# Editing a nanobody against a Planctomycetota cupin

The starting design is a 114-residue nanobody (VHH) that sits against strands and adjoining loops of a cupin from Planctomycetota, using its three CDR loops and part of its framework. The target sequence may represent one domain of the protein. All structures and effects described here are computed, and none rests on a binding measurement.

Target: MAGVGTKKVFEDDLISVWHMDLEPGEEVGQHTHKRDYVVRIVAGATLEVFGPEGESLGTVDFEAGGAVSFRIDGDQITADRPGYPVVPATHNARNVGTTTFREVLIEFKT

Starting design: QVQLVESGGGLVQAGGSLRLSCAASGSIADVNFMGWYRQAPGKQRELVAAIYRSDKIAYADSVKGRFTLSRDNAKNTVYLQMNSLKPEDTAVYYCNVSKRRSYWGQGTQVTVSS

Computed backbone of the complex, before any changes:
């Protein structure tokens, strides 16, 4: 099972910070979020999200410059912004856009 | 279980044109994504052109103005018209359609000679 990002770049008792880069056509790989997190979108793209059985859950457009907070609620993740779907905590994503996707993900330990 | 069959690839001189077709065994009228990827030897797969559920169409910068993605829902077919082909366009081209599940064709080779 893949991790929540491409590279962990910082960690202390409070948080882990990850970078994730996806080129057009690349996939993160199926992974599970176990902790609440915040994502800062550095470079936007359109991502297709897949559930744990490979089912397509649709696409989400991400714009550069925004930040989104995500809460783990049982087996699901909810975002603090309208327009973001509720998805399984275990999922995969593919860059189905034409630009590189880049994000900084901050995972909270408490 | 949707099957996708690509056709229309081949060998063509630089500056020429090809039309790729992707025939689906089921309806393409209600999909999350459909489009074309390509993969050249030793390179990662890249998106070439996409139609999203919103009917928005996107193209890779390297093909904008030269390639046109279209569909015919009555024939359950997605098309990629490729004009002004360059040697850099040489790759295996794959059709991808996502409904409940994501389906891929087996690919069609496009070779552009200089």
């Amino acid at each position: 099972m893949a991790g929540v990002g491409t590279k962990k770049v910082f960690e202390d008792d409070l948080i882990s910070v990850w970078h994730m880069d996806l080129e057009p056509g690349e996939e993160v790989g199926q992974h599970t979020h176990k902790r609440d997190y915040v994502v800062r979108i550095v470079a936007g793209a359109t991502l297709e999200v897949f559930g744990p059985e490979g089912e397509s859950l649709g696409t989400v457009d991400f714009e550069a410059g925004g930040a989104v907070s995500f809460r783990i609620d049982g087996d699901q993740i909810t975002a603090d912004r309208p327009g973001y779907p509720v998805v399984p905590a275990t999922h995969n994503a593919r860059n189905v856009g034409t630009t590189t996707f880049r994000e900084v993900l901050i995972e909270f330990k408490t | 279980q949707v099957q996708l069959v690509e056709s229309g690839g081949g060998l063509v001189q630089a500056g020429g044109s090809l039309r790729l077709s992707c025939a689906a065994s089921g309806s393409i009228a209600d999909v999350n994504f459909m489009g074309w990827y390509r993969q050249a030897p030793g390179k990662q797969r890249e998106l070439v052109a996409a139609i999203y559920r919103s009917d928005k169409i996107a193209y890779a910068d390297s093909v904008k103005g030269r390639f046109t993605l279209s569909r015919d829902n009555a024939k359950n077919t997605v098309y990629l018209q490729m004009n002004s082909l360059k040697p850099e366009d040489t790759a295996v081209y794959y059709c991808n359609v996502s409904k409940r599940r994501s389906y891929w064709g087996q690919g069609t080779q496009v070779t552009v000679s200089s």

Numbering is sequential along each chain and follows no antibody scheme.

In CDR1, Asn32 hydrogen-bonds to target Ser56 and lies against target Gly58. Phe33 and CDR2 residue Tyr52 both rest on target Val96. In CDR3, Asn96 hydrogen-bonds to target Arg94, Ser98 to target Glu48, and Arg100 and Arg101 to the target backbone. Framework residues Tyr37, Gln44, Arg45 and Leu47 meet the target mainly around its Pro24 to Glu27 stretch. Each trial is built on the current lead, initially this design, and compared with it.

## Trial 1: K99L/R100K

Both edits are in CDR3. Lys99 only grazes target Ser56, while Arg100 forms a backbone-to-backbone hydrogen bond with it. The modelled interaction gets stronger, and both edits are carried forward.

Leu99 is equally peripheral, and Lys100 keeps the hydrogen bond, which needs no particular side chain. Elsewhere, binder Lys56 gains a salt bridge to target Asp61, and binder Trp104 settles against target Arg94. The benefit may be indirect and cannot be assigned to either edit.

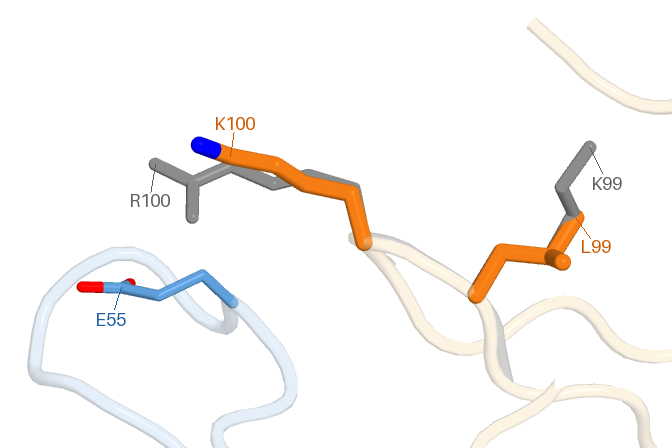
K99L/R100K near target Glu55, with old side chains in gray, new ones in orange and target residues in blue. Only one of the repeated predictions is pictured each time, with dashes for its possible hydrogen bonds; the text follows the consensus of the predictions, so the two can differ.

## Trial 2: R101Y

Arg101 in CDR3 hydrogen-bonds to the backbone of target Glu53. With tyrosine in its place, predicted affinity is higher, and the variant becomes the current lead.

Tyr101 lies against target Gly54 and Glu55. Binder Ser102 gains a hydrogen bond to target Arg94, while binder Arg45 loses its salt bridge to target Glu27. Glycine leaves the backbone exposed, so a flat ring probably covers this loop better than flexible arginine, despite the nearby acidic residues.

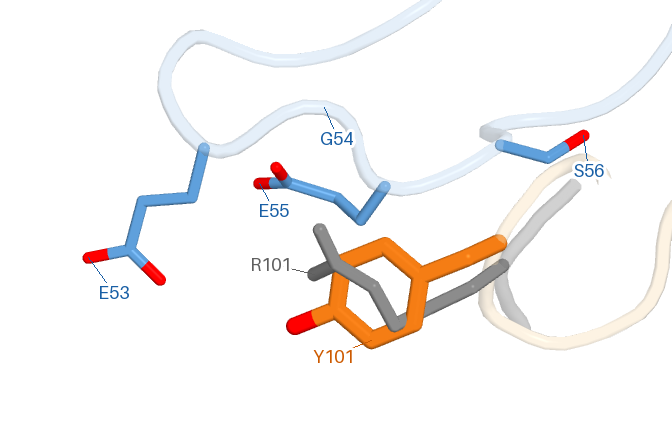
R101Y beside target Glu53, Gly54, Glu55 and Ser56.

## Trial 3: A58G

Ala58 in CDR2 makes marginal contact with target Thr98. The glycine variant scores below the current lead and is dropped.

The contact stays marginal. Binder Leu47 gains contact with target Val96, but binder Ser102 loses its hydrogen bond to target Arg94. Glycine may loosen the binder's backbone, although the local contacts do not explain the result.

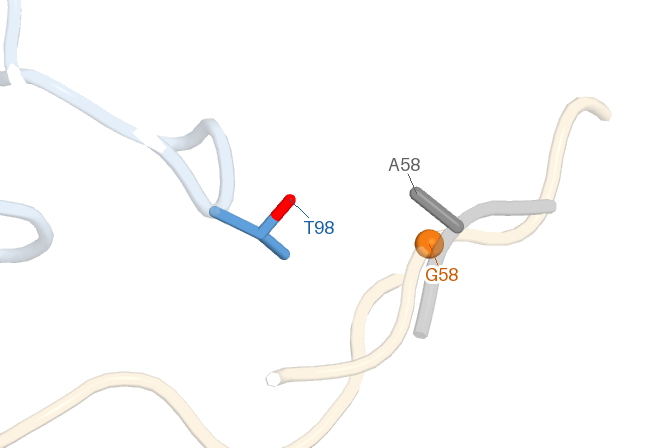
A58G beside target Thr98.

## Trial 4: F33V/R53K

Phe33 in CDR1 rests on target Val96, and Arg53 in CDR2 has no stable target contact. This variant is predicted to bind better, so both edits join the current lead.

Val33 meets target Glu48 and Thr59 as well as Val96, and binder Leu47 gains contact with target Pro24. Lys53 remains uninvolved. A compact branched side chain plausibly lets the surfaces sit closer, though its effect is not separated from that of R53K.

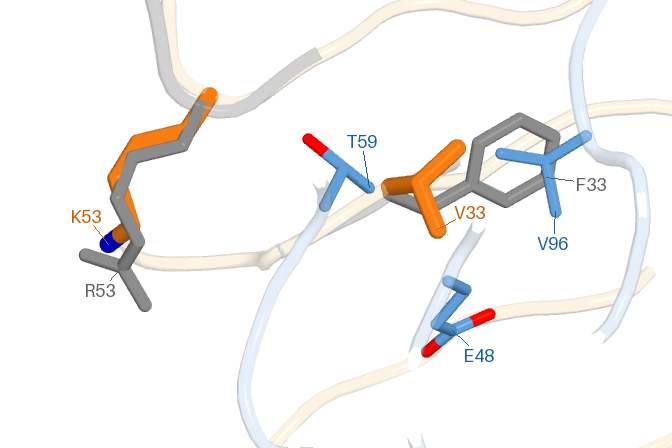
F33V/R53K with target Glu48, Thr59 and Val96.

## Trial 5: V33I/N96S

Val33 touches target Glu48, Thr59 and Val96, while Asn96 in CDR3 hydrogen-bonds to target Arg94. The pair is inferior by the score and is not kept.

Of those three partners, Ile33 retains only Val96. Ser96 has no stable contact, and binder Leu47 leaves target Pro24. Isoleucine may be too bulky for the close fit, serine too short to reach the arginine, or both.

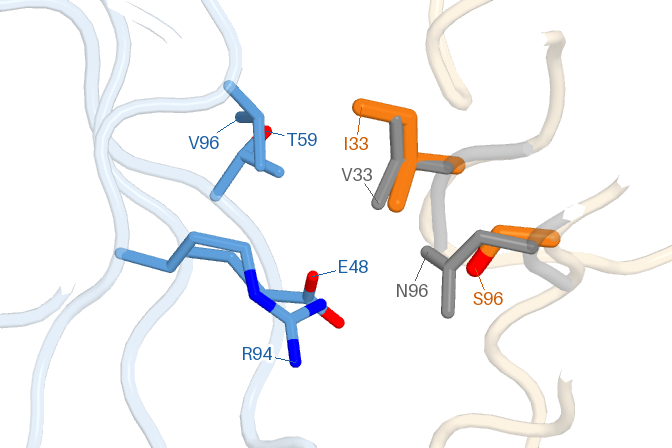
V33I/N96S with target Glu48, Thr59, Arg94 and Val96.

## Trial 6: V33N/A58R

These edits replace Val33, which sits among target Glu48, Thr59 and Val96, and Ala58, which skims target Thr98. The modelled interaction gets much weaker, and the current lead stands.

No reliable binding arrangement emerges, so new contacts cannot be described. Asparagine may bury a polar group against target Val96, and arginine adds considerable bulk and charge.

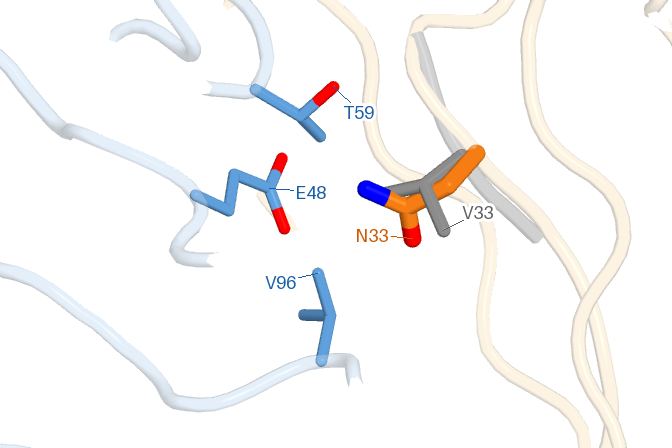
V33N overlaid on the current lead's pose, with target Glu48, Thr59 and Val96.

## Trial 7: Y59I/S98E

Tyr59 in CDR2 brushes target Thr98, and Ser98 in CDR3 hydrogen-bonds to target Glu48. Predicted affinity is far lower, and neither edit is retained.

The binder's placement is uncertain. A longer, negatively charged side chain facing target Glu48 could both crowd and repel it, but losing Tyr59 may also matter.

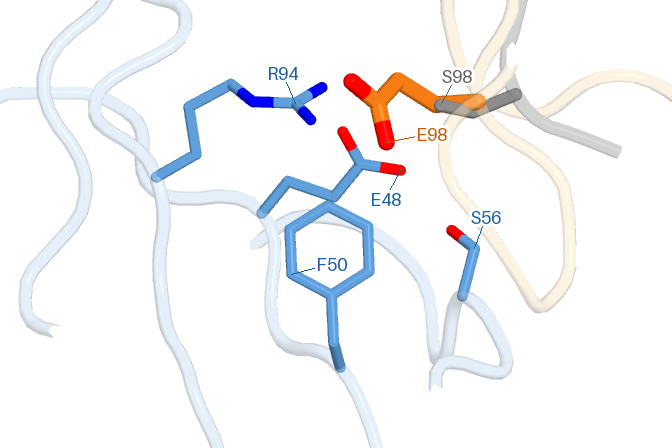
S98E overlaid on the current lead's pose, with target Glu48, Phe50, Ser56 and Arg94.

## Trial 8: N32T/Y52T

Asn32 hydrogen-bonds to the side chain and backbone of target Ser56 and touches target Gly58. Tyr52 lies against target Thr46 and Val96 and hydrogen-bonds to the latter's backbone. The double threonine variant scores far below the current lead and is discarded.

Thr32 keeps only the contact with target Gly58, and Thr52 has no stable partner. Binder Val33 loses target Thr59, while binder Tyr37 gains target Arg94. Threonine apparently lacks the reach for either role.

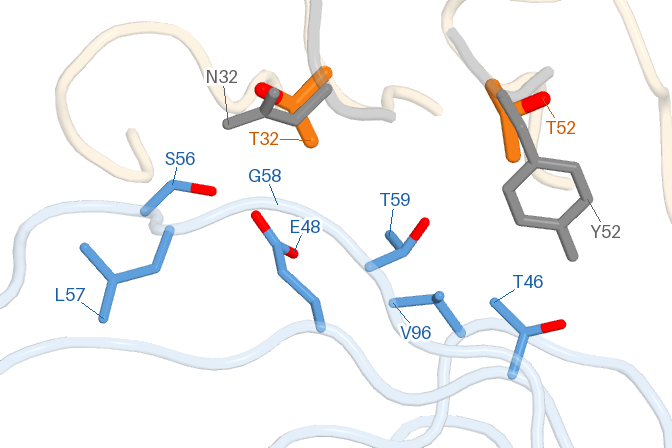
N32T/Y52T with target Thr46, Glu48, Ser56 to Thr59, and Val96.

## Trial 9: S98R/L99H

In CDR3, Ser98 hydrogen-bonds to target Glu48 and Leu99 grazes target Ser56. The variant is predicted to bind much worse and is set aside.

It cannot be placed on the target with confidence. Arginine could in principle pair with target Glu48, yet variants with either charge at position 98 fare badly. This suggests limited room, although each carries a second edit.

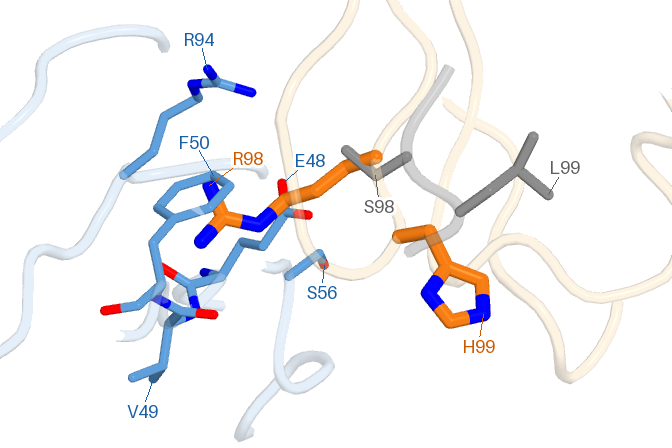
S98R/L99H overlaid on the current lead's pose, with target Glu48, Val49, Phe50, Ser56 and Arg94.

## Trial 10: Y52E/L99I

Tyr52 covers target Thr46 and Val96 and bonds to the latter's backbone, while Leu99 just reaches target Ser56. By the score, the variant is greatly inferior, leaving the current lead unchanged.

The model finds no dependable pose. Glutamate would replace a ring with a charge beside a hydrophobic residue. That seems more disruptive than L99I, though the two are untested separately.

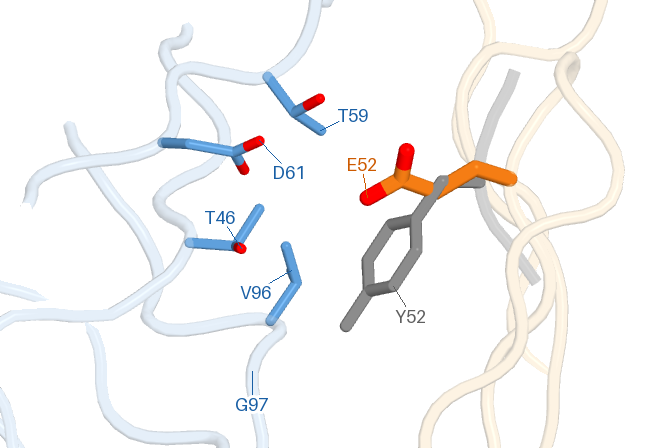
Y52E overlaid on the current lead's pose, with target Thr46, Thr59, Asp61, Val96 and Gly97.

## Trial 11: Y59W/Y101R

Tyr59 lightly touches target Thr98, and Tyr101 lies on target Gly54 and Glu55. The modelled interaction becomes far weaker, and both tyrosines stay.

Trp59 remains peripheral, and binder Tyr37 gains contact with target Arg94. Arg101 recovers its hydrogen bond to the backbone of target Glu53 but gives up the ring's packing. Reversing the edit of trial 2 probably explains part of the decline, and the bulkier tryptophan may add to it.

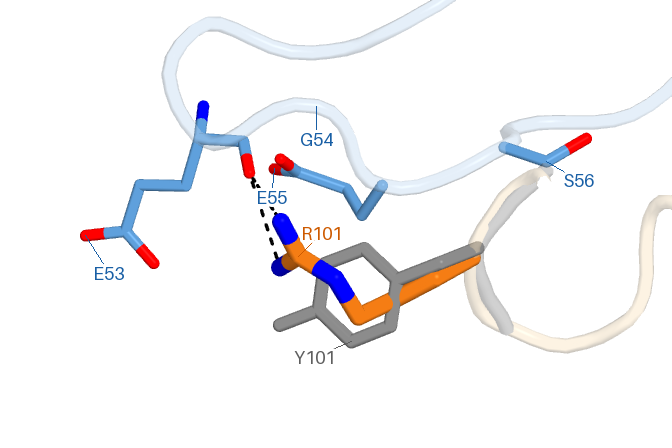
Y101R beside target Glu53, Gly54, Glu55 and Ser56.

## Trial 12: V33H/A58S

Val33 contacts target Glu48, Thr59 and Val96, and Ala58 sits at the edge of target Thr98. Predicted affinity is much lower with these edits, which are dropped.

His33 hydrogen-bonds to target Glu48 and touches it and Val96, but no longer Thr59. Ser58 rests against target Thr98. Meanwhile, binder Asn32 loses target Gly58, and binder Asn96 loses its bond to target Arg94. The histidine ring may gain its hydrogen bond at the cost of displacing its neighbors.

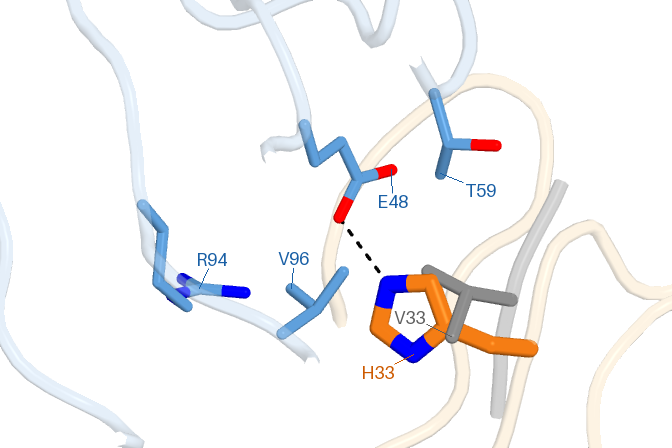
V33H with target Glu48, Thr59, Arg94 and Val96.

## Trial 13: A58L/K100E

Ala58 skims target Thr98, and Lys100 bonds backbone to backbone with target Ser56. The variant scores about level with the current lead, which is retained.

Leu58 stays marginal and Glu100 preserves the hydrogen bond, while binder Val33 loses target Glu48 and binder Leu47 loses target Pro24. Tolerance of the charge reversal fits a position that engages through its backbone, though the edits could offset each other.

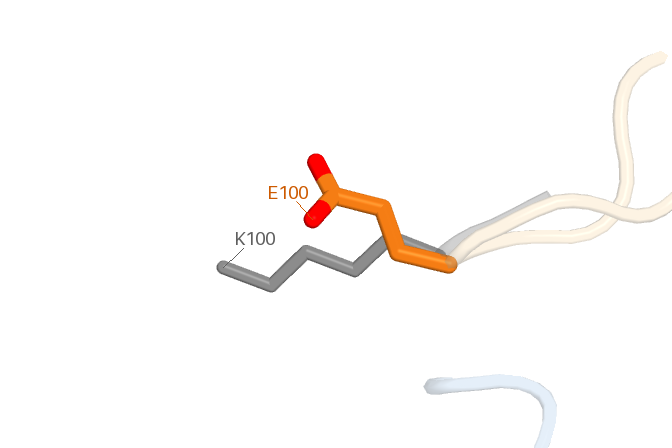
K100E, with no target residue close enough to be drawn.

## Trial 14: Y52G/S102Q

Tyr52 engages target Thr46 and Val96. Ser102 in CDR3 touches target Phe50 and hydrogen-bonds to target Arg94. The result is predicted to bind far worse and is not carried forward.

Gln102 keeps both interactions, whereas Gly52 has no stable contact. Binder Tyr37 gains packing and a hydrogen bond with target Arg94, and binder Ala58 meets target Gly97. Binder Val33 and Trp104 lose target Thr59 and Arg94, respectively. The missing ring is the likelier cause.

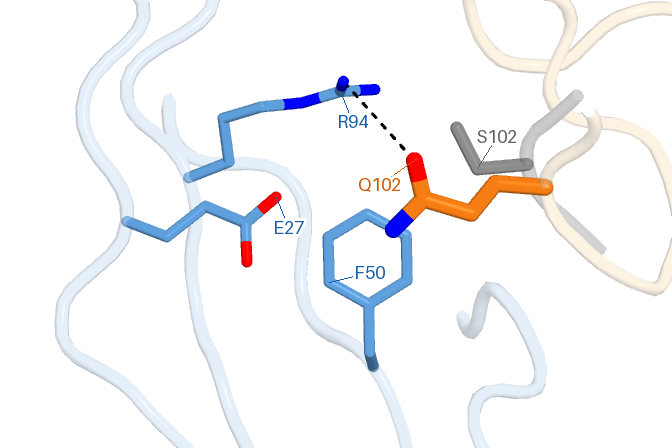
S102Q with target Glu27, Phe50 and Arg94.

## Trial 15: A50E/K100D

Ala50 in CDR2 lies just within reach of target Val96, and Lys100 bonds to the backbone of target Ser56. This pair scores far below the current lead and is discarded.

No trustworthy pose results. Since trial 13 tolerates an acidic residue at position 100, suspicion falls on Glu50, which may bury a charge against target Val96. Aspartate could still disturb CDR3.

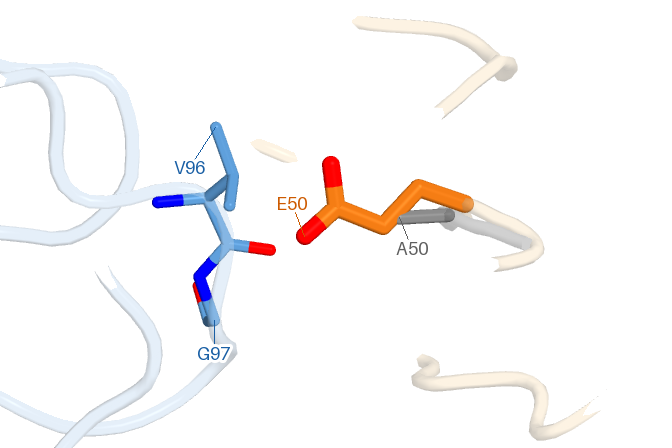
A50E overlaid on the current lead's pose, with target Val96 and Gly97.

## Trial 16: V33K/Y52M

Val33 and Tyr52 both rest on target Val96, with the valine also touching target Glu48 and Thr59 and the tyrosine target Thr46. The modelled interaction gets much weaker, so neither edit is kept.

The binder has no well-defined position. Lysine may be too long and charged for the valine's space, and methionine lacks tyrosine's flat ring and hydroxyl.

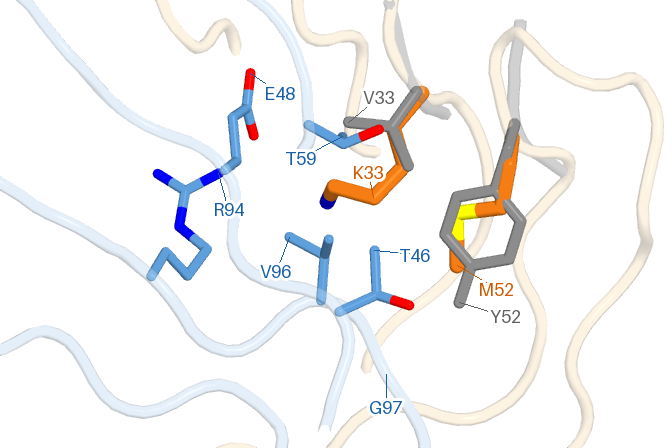
V33K/Y52M overlaid on the current lead's pose, with target Thr46, Glu48, Thr59, Arg94, Val96 and Gly97.

## Trial 17: N96H/Y101D

Asn96 hydrogen-bonds to target Arg94, and Tyr101 covers target Gly54 and Glu55. The variant is far inferior by the score, and the current lead stands.

His96 keeps the hydrogen bond, but Asp101 scarcely reaches the loop. Binder Ser98 gains a bond to target Ser56, and binder Lys100 meets target Glu55. Binder Val33, Leu47 and Ser102 lose target Glu48, Pro24 and Phe50, respectively. Replacing a ring with a negative charge beside an acidic loop probably hurts, though histidine's bulk may contribute.

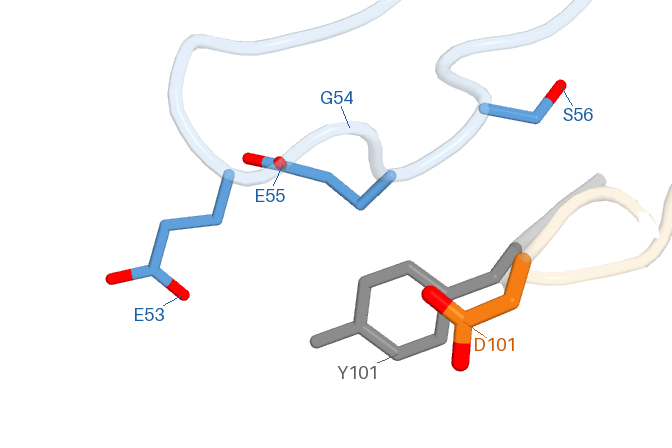
Y101D beside target Glu53, Gly54, Glu55 and Ser56.

## The final design

The best design comes from trial 4 and carries F33V/R53K/K99L/R100K/R101Y. It is predicted to bind far better than the starting design, with a confidently modelled interface.

Final design: QVQLVESGGGLVQAGGSLRLSCAASGSIADVNVMGWYRQAPGKQRELVAAIYKSDKIAYADSVKGRFTLSRDNAKNTVYLQMNSLKPEDTAVYYCNVSLKYSYWGQGTQVTVSS

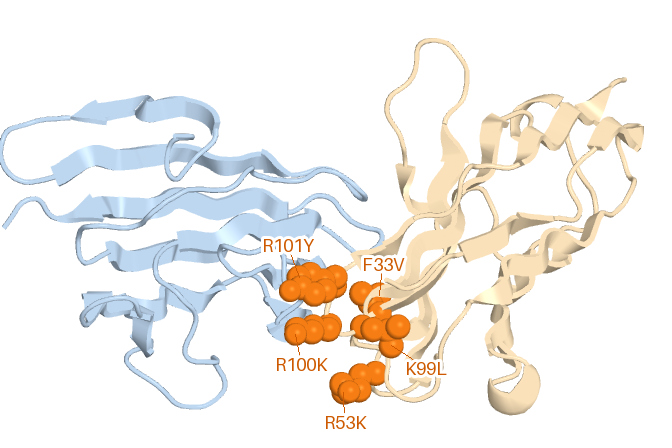
The final complex, with the target in pale blue, the binder in pale orange and side chains that differ from the start as orange spheres.

## What this target wants from a binder

The predictions favor close, uncharged packing around target Val96, with compact valine at binder position 33, tyrosine at 52 and alanine at 50. They also favor a tyrosine ring at 101 over target Gly54 and Glu55, the only improvement traced to a single edit. Other preferences are inferred mostly from paired edits.

Small, neutral polar side chains supply much of the modelled hydrogen bonding: binder Asn32 to target Ser56, Ser98 to target Glu48, and Asn96 and Ser102 to target Arg94. Position 100 contributes through its backbone and appears more tolerant. In the framework, Tyr37 rests on target Gly25, Leu47 on target Pro24, Gly97 and Thr98, and Trp104 on target Arg94.

The predictions disfavor removing the rings at binder positions 52 and 101, placing larger or polar residues at 33, introducing long charged side chains at 50 or 98, and using glycine at 58. Although the site is rich in glutamate, the modelled interaction seems to depend more on a close fit than on added positive charge.